Nanobody design against UPF0250 protein CMP96_02780

The target is UPF0250 protein CMP96_02780 from Gammaproteobacteria.

Target sequence: MQQPPTIEFPCEYPIKVIGIASTEFRQSVVRILKSFDERLSDQAIAVQPSAKGNYESIKVTLTATSESMLVKLFAELKTLPDLKMVL

Starting nanobody, numbered sequentially along the chain: QVQLVESGGGLVQAGGSLRLSCAASGFTVSRTSMAWYRQAPGKEREWVAAIIVIVRTTKYADSVKGRFTISRDNAKNTVYLQMNSLKPEDTAVYYCYVFLRDDYWGQGTQVTVSA

Modelled complex:
Amino acid sequence: MQQPPTIEFPCEYPIKVIGIASTEFRQSVVRILKSFDERLSDQAIAVQPSAKGNYESIKVTLTATSESMLVKLFAELKTLPDLKMVL
Amino acid sequence: QVQLVESGGGLVQAGGSLRLSCAASGFTVSRTSMAWYRQAPGKEREWVAAIIVIVRTTKYADSVKGRFTISRDNAKNTVYLQMNSLKPEDTAVYYCYVFLRDDYWGQGTQVTVSA
Repeated sequence: MQQPPTIEFPCEYPIKVIGIASTEFRQSVVRILKSFDERLSDQAIAVQPSAKGNYESIKVTLTATSESMLVKLFAELKTLPDLKMVL
Repeated sequence: QVQLVESGGGLVQAGGSLRLSCAASGFTVSRTSMAWYRQAPGKEREWVAAIIVIVRTTKYADSVKGRFTISRDNAKNTVYLQMNSLKPEDTAVYYCYVFLRDDYWGQGTQVTVSA
């Protein structure tokens, strides 16, 4: 017997991506995020570097259409070599 | 309103254990990724552990792997950090964290590990 879903789609899904700070990492993350939500503007993406600048977090709220969309998004982000964490 | 309240900190000898609790309100823990961070005096806040809900996994910083365990009790809407084999370098204020349209942090709970 399948459990009831815990997330109703479509929904706004907040995501925080943490990795080694670089222009290349940031651009790769933004490209992946936009490929999953075409309406996402640069203004909707907040980048916050760590105090020493070695890491950065990229924060966004996506329109998620399904669980499989989010699983695919997380999988693509995990391919990035500088990725540390996705929340 | 979103609120996170940490508890369970204290003074412990090296090699000891503590269990931190983060009671959450204003959202449902079972549907939300949550994390523990810590900040030692004079250092930047650093990530320690996370529950990542959509992929049903937990992750840990290398410095705590094998010693710390993050878990949750959905009925109590609470997240835990079990800290074993504590070292003096684990001394810090520990913060519970969630990102929902904004960053939300608890007030922090002090953990002090004496040699």

All structures and binding effects described here come from computation rather than experiment.

1. Problem: What does I54K do in the binder's CDR2? Solution: Predicted binding is reduced. Ile54 lies against the target's helical Glu67, Leu70 and Phe74, whereas the lysine variant has no reliable modelled pose. A charge is probably unwelcome on this largely nonpolar patch, even with a glutamate nearby. The starting design remains the incumbent, the best so far.

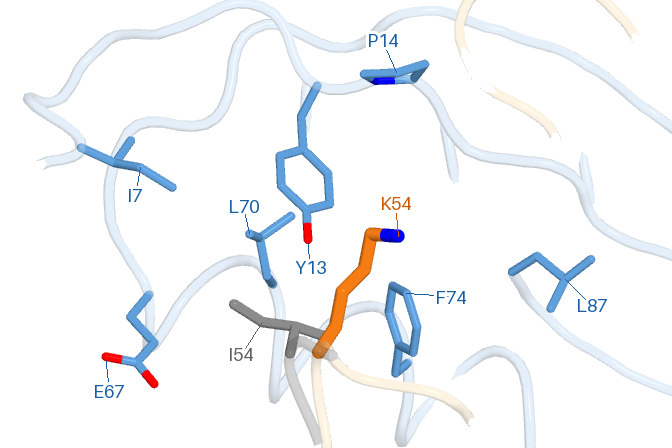
I54K near target Glu67, Leu70 and Phe74, with the old side chain gray, the new one orange and target residues blue. Throughout, dashed lines are the polar contacts of just the one model drawn; the discussion ignores those that don't recur across predictions.

2. Problem: How do F99K and L100F fare together in CDR3? Solution: The pair is predicted to be deleterious and is dropped. Phe99 rests on the target's strand residues Pro14, Ile15 and Lys59, while Leu100 only grazes Pro14. The variant cannot be placed with confidence. Putting a lysine beside a target lysine may be unfavorable, but neither change is tested alone.

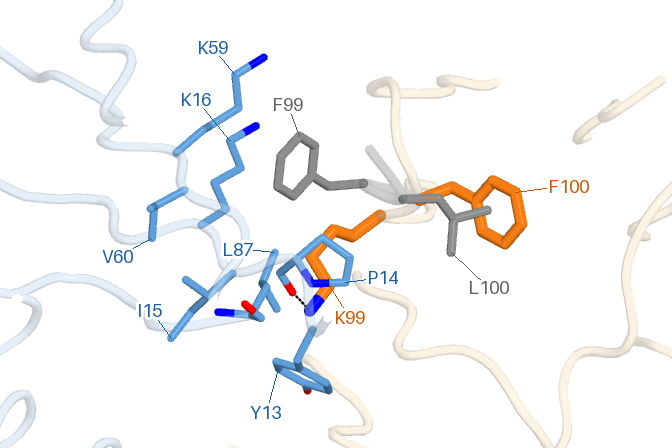
F99K and L100F near target Pro14, Ile15 and Lys59.

3. Problem: What happens with Y97L and F99L, both in CDR3? Solution: Predicted binding is essentially unchanged, so the incumbent stays. Tyr97 hydrogen-bonds to target Lys16 and contacts Leu87, but Leu97 merely brushes them. Leu99 keeps target Pro14 and Ile15 and trades Lys59 for Lys16 and Leu87, while binder Val53 gains target Ile7. Gains and losses may cancel.

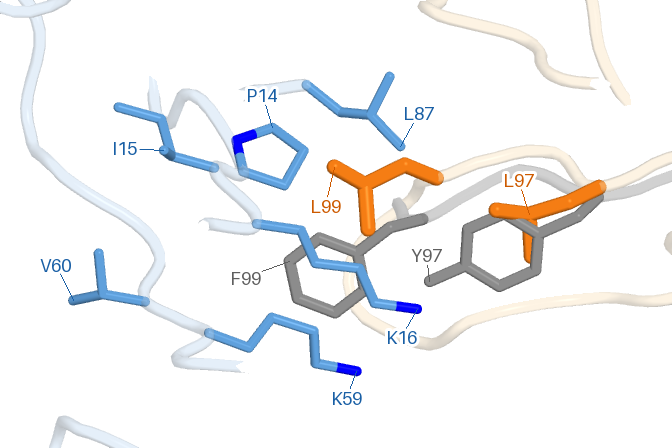
Y97L and F99L near target Pro14, Lys16 and Leu87.

4. Problem: What is the effect of A50M with I54W in CDR2? Solution: These changes are predicted to destabilize the complex and are not kept. In the incumbent, Ala50 touches target Met85, and Ile54 meets Glu67, Leu70 and Phe74. The variant yields no dependable pose. Both replacements are larger, so crowding is plausible, though it cannot be assigned to either site.

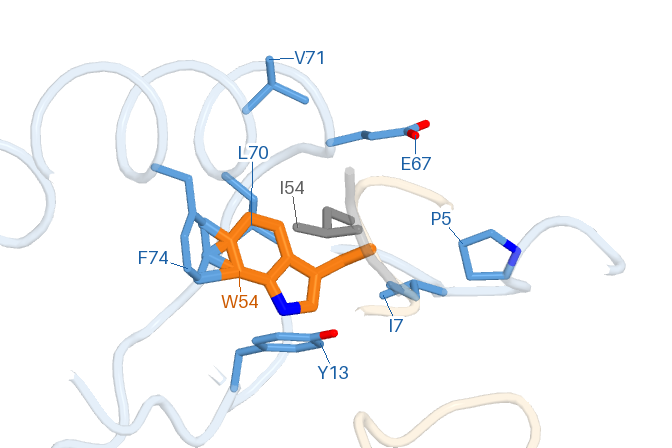
I54W near target Glu67, Leu70 and Phe74.

5. Problem: How does CDR1 respond to T28F and S33N? Solution: Predicted binding is improved, and this variant becomes the incumbent. Thr28 has no steady partner, whereas Phe28 reaches Pro5 in the target's N-terminal loop. Asn33 touches target Leu87 as serine did, and binder Glu44 loses its hydrogen bond to the backbone of target Ala51. An aromatic ring against proline is a plausible gain, but the credit belongs to the pair.

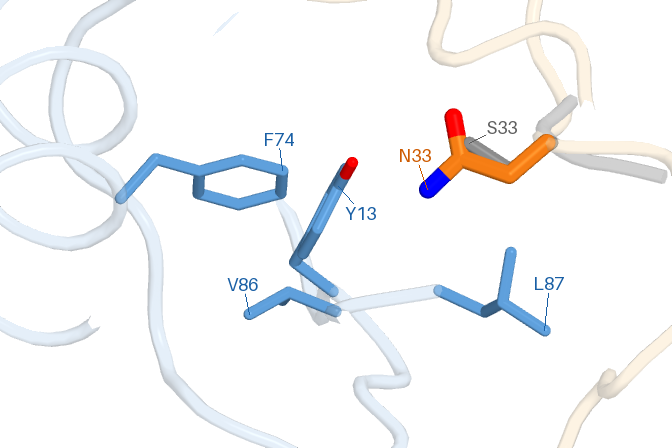
S33N near target Val86 and Leu87.

6. Problem: What follows from R31I in CDR1? Solution: The change is predicted to be beneficial and is carried forward. Arg31 lies along target Pro5, Thr6 and Ile7 and hydrogen-bonds to the Thr6 backbone. Ile31 keeps only the contacts with Thr6 and Ile7. A compact hydrophobic side chain probably suits this stretch better than a long, charged one, even at the price of a hydrogen bond.

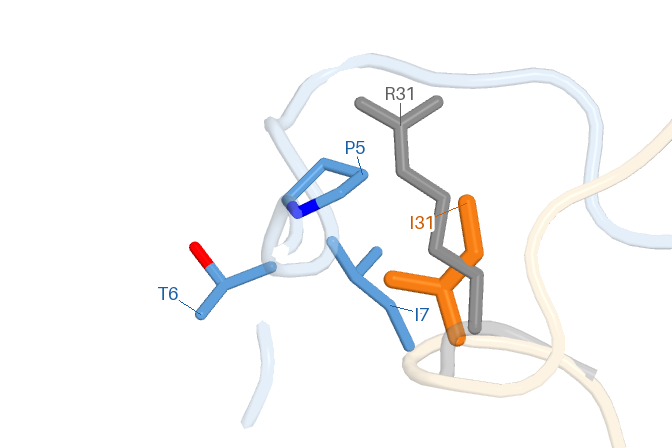
R31I beside target Pro5, Thr6 and Ile7.

7. Problem: How does F28W in CDR1 combine with I54M in CDR2? Solution: Predicted binding is sharply reduced, and the incumbent stands. Trp28 still meets target Pro5, and Met54 keeps Glu67 and Leu70 while exchanging Phe74 for Ile7. Elsewhere, binder Ser30 loses its hydrogen bond to the Pro5 backbone, Ile31 leaves Thr6, and Asn74 leaves Pro4. The hold on the target's N-terminal loop appears to loosen, through either change or both.

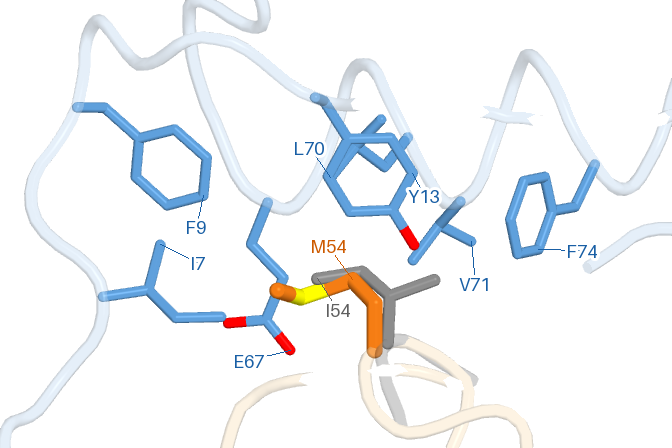
I54M near target Ile7, Leu70 and Phe74.

8. Problem: What comes of A50L and V55L in CDR2? Solution: Together they are predicted to stabilize the complex, giving a new incumbent. Ala50 by now only skims target Leu87, whereas Leu50 sits against both Met85 and Leu87. Leu55 keeps valine's contact with target Phe74 and adds Val71. Binder Ile31 also gains target Pro5, Ile54 gains Ile7, and Glu44 forms a salt bridge with Lys52. The longer side chains probably cover the hydrophobic surface more fully, though their separate shares are unknown.

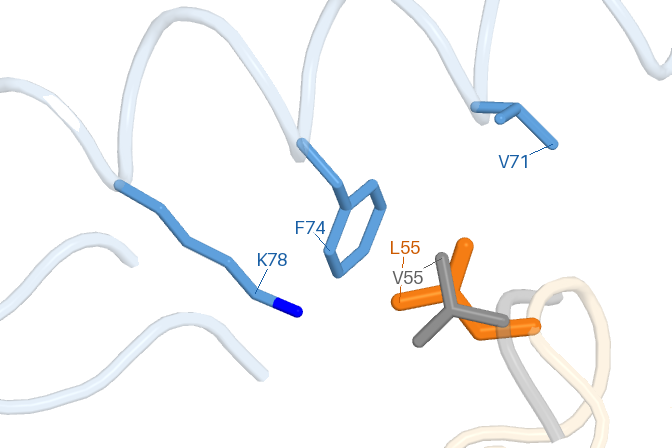
V55L near target Val71, Phe74 and Lys78.

9. Problem: What do the isomer swaps I31L in CDR1 and L50I in CDR2 do? Solution: They are predicted to be strongly deleterious and are discarded. Leu31 retains target Pro5, Thr6 and Ile7. Ile50 keeps Leu87 but loses Met85, and binder Ile54 parts from target Ile7. Size and hydrophobicity are conserved, which suggests that branching matters at one or both positions.

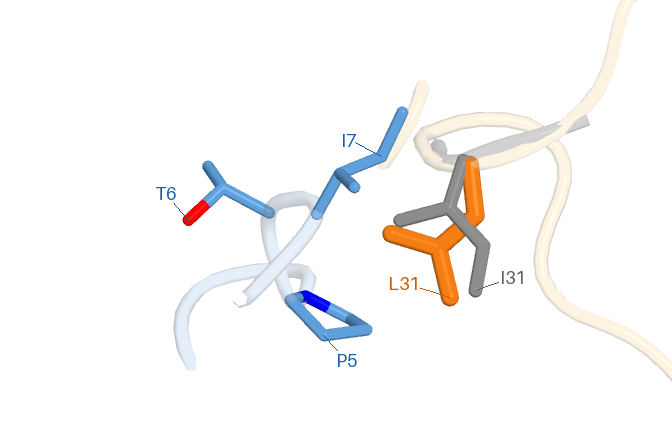
I31L beside target Pro5, Thr6 and Ile7.

10. Problem: What is the result of L55P in CDR2? Solution: Predicted binding is reduced, so Leu55 stays. Proline still touches target Phe74 but no longer reaches Val71, and binder Arg101 loses target Pro14. The shorter side chain probably covers less of the helix, and its ring may also constrain the binder's loop.

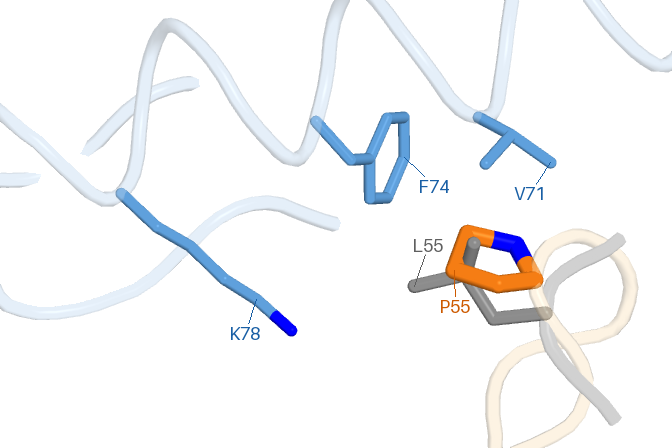
L55P near target Val71 and Phe74.

11. Problem: How does the CDR3 pair F99L and L100Q perform? Solution: It is predicted to destabilize the complex greatly and is set aside. Phe99 now spans target Pro14, Ile15, Lys16 and Lys59, and Leu99 gives up Lys59. Gln100, like leucine, scarcely reaches Pro14. Binder Asn33, Ile54 and Arg101 lose target Leu87, Ile7 and Pro14, respectively. Leu99 was tolerated in variant 3, so its effect may depend on the surrounding sequence, or Gln100 may contribute.

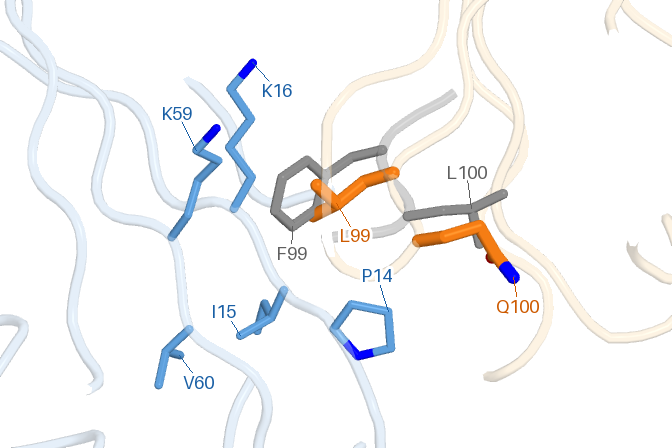
F99L and L100Q near target Pro14, Lys16 and Lys59.

12. Problem: What happens when F99L in CDR3 accompanies F28I in CDR1? Solution: Predicted binding is greatly reduced, and neither change is kept. Ile28 preserves the contact with target Pro5, while Leu99 again misses Lys59. Binder Asn33 and Ile54 lose target Leu87 and Ile7, and the salt bridge from Glu44 to target Lys52 disappears. The recurring losses suggest that this incumbent needs the ring at 99, although F28I may share the cost.

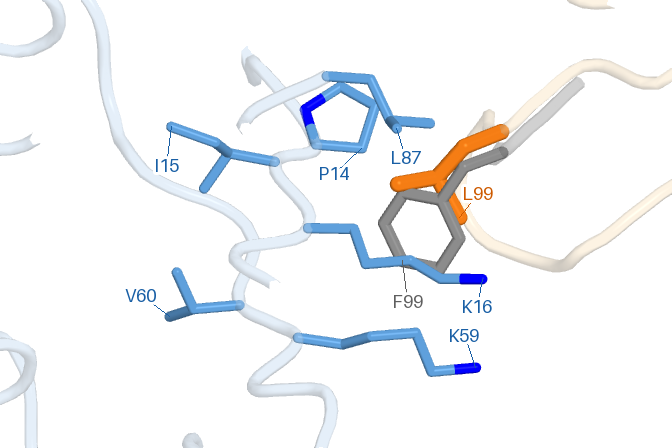
F99L near target Pro14, Ile15 and Lys59.

13. Problem: What do F99Y and L100I do in CDR3? Solution: The combination is predicted to be about neutral, leaving the incumbent in place. Tyr99 matches phenylalanine's contacts with target Pro14, Ile15, Lys16 and Lys59, and Ile100 remains marginal at Pro14. Keeping a six-membered aromatic ring seems to preserve the fit, with no evident gain from the hydroxyl.

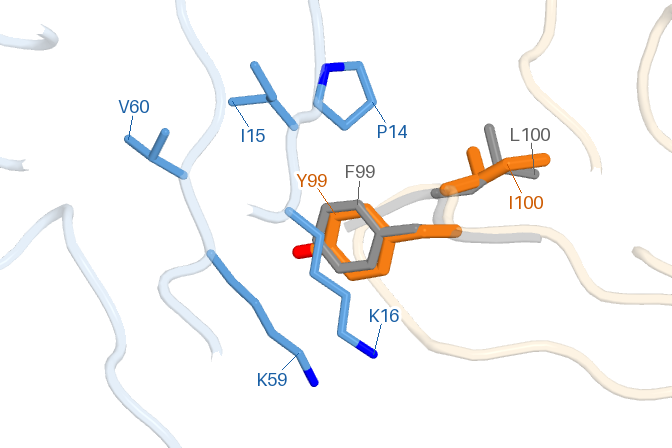
F99Y and L100I near target Pro14, Lys16 and Lys59.

14. Problem: How do L55I in CDR2 and Y97N in CDR3 affect the design? Solution: A large reduction in binding is predicted, and both are dropped. Ile55 holds target Phe74 but loses Val71. Asn97 has no steady partner, giving up tyrosine's hydrogen bond to target Lys16 and its contact with Leu87. Binder Arg101 also leaves target Pro14. Both replacements seem to lack the necessary reach, so either could be responsible.

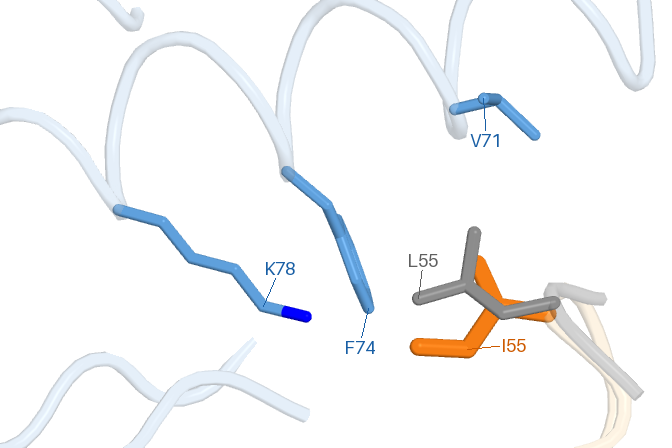
L55I near target Val71 and Phe74.

15. Problem: What is the consequence of F99W in CDR3? Solution: It is predicted to be highly deleterious, so Phe99 stays. Tryptophan meets the same target residues, Pro14, Ile15, Lys16 and Lys59, so local contacts do not explain the result. Farther away, binder Ile31 loses target Pro5 and Ile54 loses Ile7. The larger ring may shift how the whole nanobody sits.

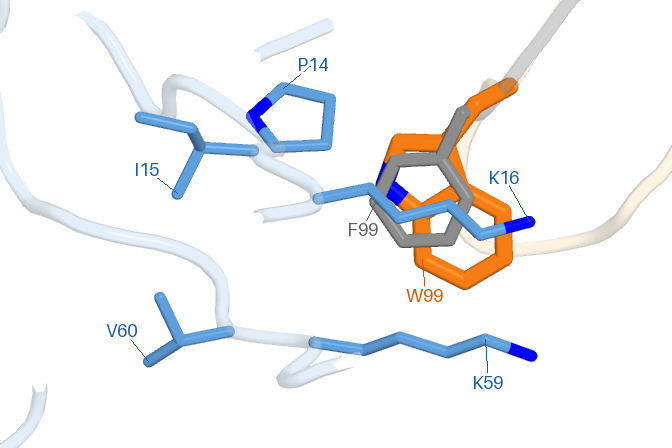
F99W near target Pro14, Ile15, Lys16 and Lys59.

16. Problem: What do F28N and I31N do in CDR1? Solution: They are predicted to destabilize the complex severely and are not adopted. Asn28 loses target Pro5, and Asn31 keeps Ile7 but loses Pro5 and Thr6. Binder Ser30 no longer hydrogen-bonds to the Pro5 backbone, and Ile54 leaves Ile7. Small polar amides are probably a poor match for this mostly nonpolar loop.

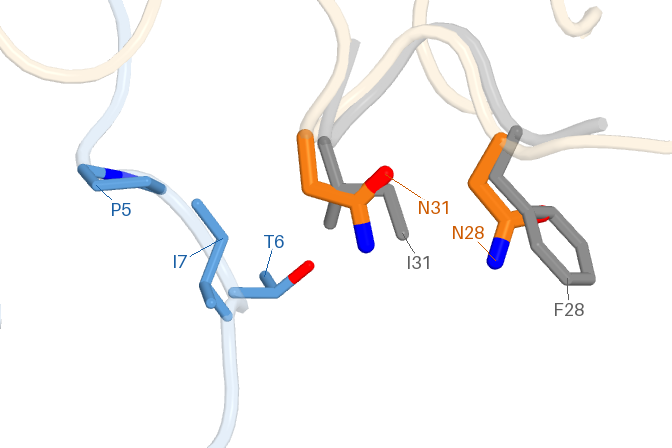
F28N and I31N near target Pro5, Thr6 and Ile7.

17. Problem: How does D103N fare in CDR3? Solution: Predicted binding is greatly reduced, and Asp103 is retained. Aspartate forms salt bridges with target Lys16 and Lys59, whereas asparagine offers only a hydrogen bond to Lys16. Binder Ile31, Ile54 and Arg101 also lose target Pro5, Ile7 and Pro14, respectively. Because the side chains are so similar in size, the missing negative charge is the likely cause.

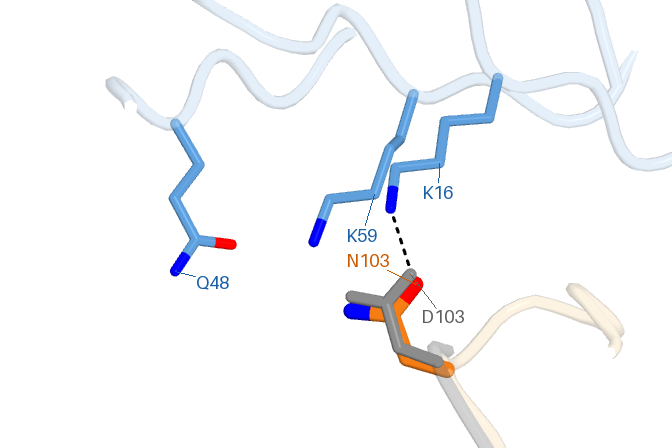
D103N near target Lys16, Gln48 and Lys59.

The best design overall is variant 8, which carries T28F, R31I, S33N, A50L and V55L. Its predicted binding is greatly improved over the start, and its interface is modelled with confidence.

Final sequence: QVQLVESGGGLVQAGGSLRLSCAASGFFVSITNMAWYRQAPGKEREWVALIIVILRTTKYADSVKGRFTISRDNAKNTVYLQMNSLKPEDTAVYYCYVFLRDDYWGQGTQVTVSA

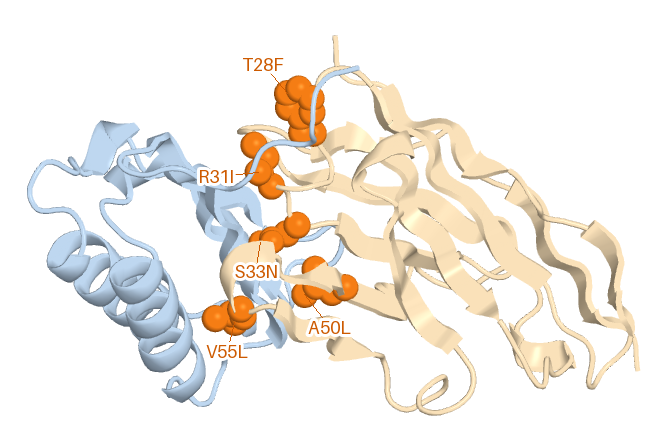
The final complex, with the target pale blue, the binder pale orange and side chains that differ from the start as orange spheres.

The predictions favor nonpolar side chains against the target's N-terminal loop, from Pro5 to Ile7. Binder Phe28 and Ile31 supply them, with Ser30 hydrogen-bonding to the backbone between these contacts. Isoleucine does better than arginine at 31, and asparagines at both 28 and 31 are best avoided.

In CDR2, the predictions favor medium-sized aliphatic residues: Leu50 against target Met85 and Leu87, Ile54 against Ile7, Glu67 and Leu70, and Leu55 against Val71 and Phe74. Lysine at 54 and proline at 55 are disfavored. Even isomer swaps deserve caution, although these were tested only alongside other changes.

On the target's strands, the predictions favor phenylalanine or tyrosine at binder position 99, over Pro14 and Ile15, and a negative charge at 103 for Lys16 and Lys59. Tyr97 adds a hydrogen bond to target Lys16, though its individual value is not isolated. Tryptophan at 99 and the neutral amide at 103 should be avoided, as each alone carries a large predicted cost.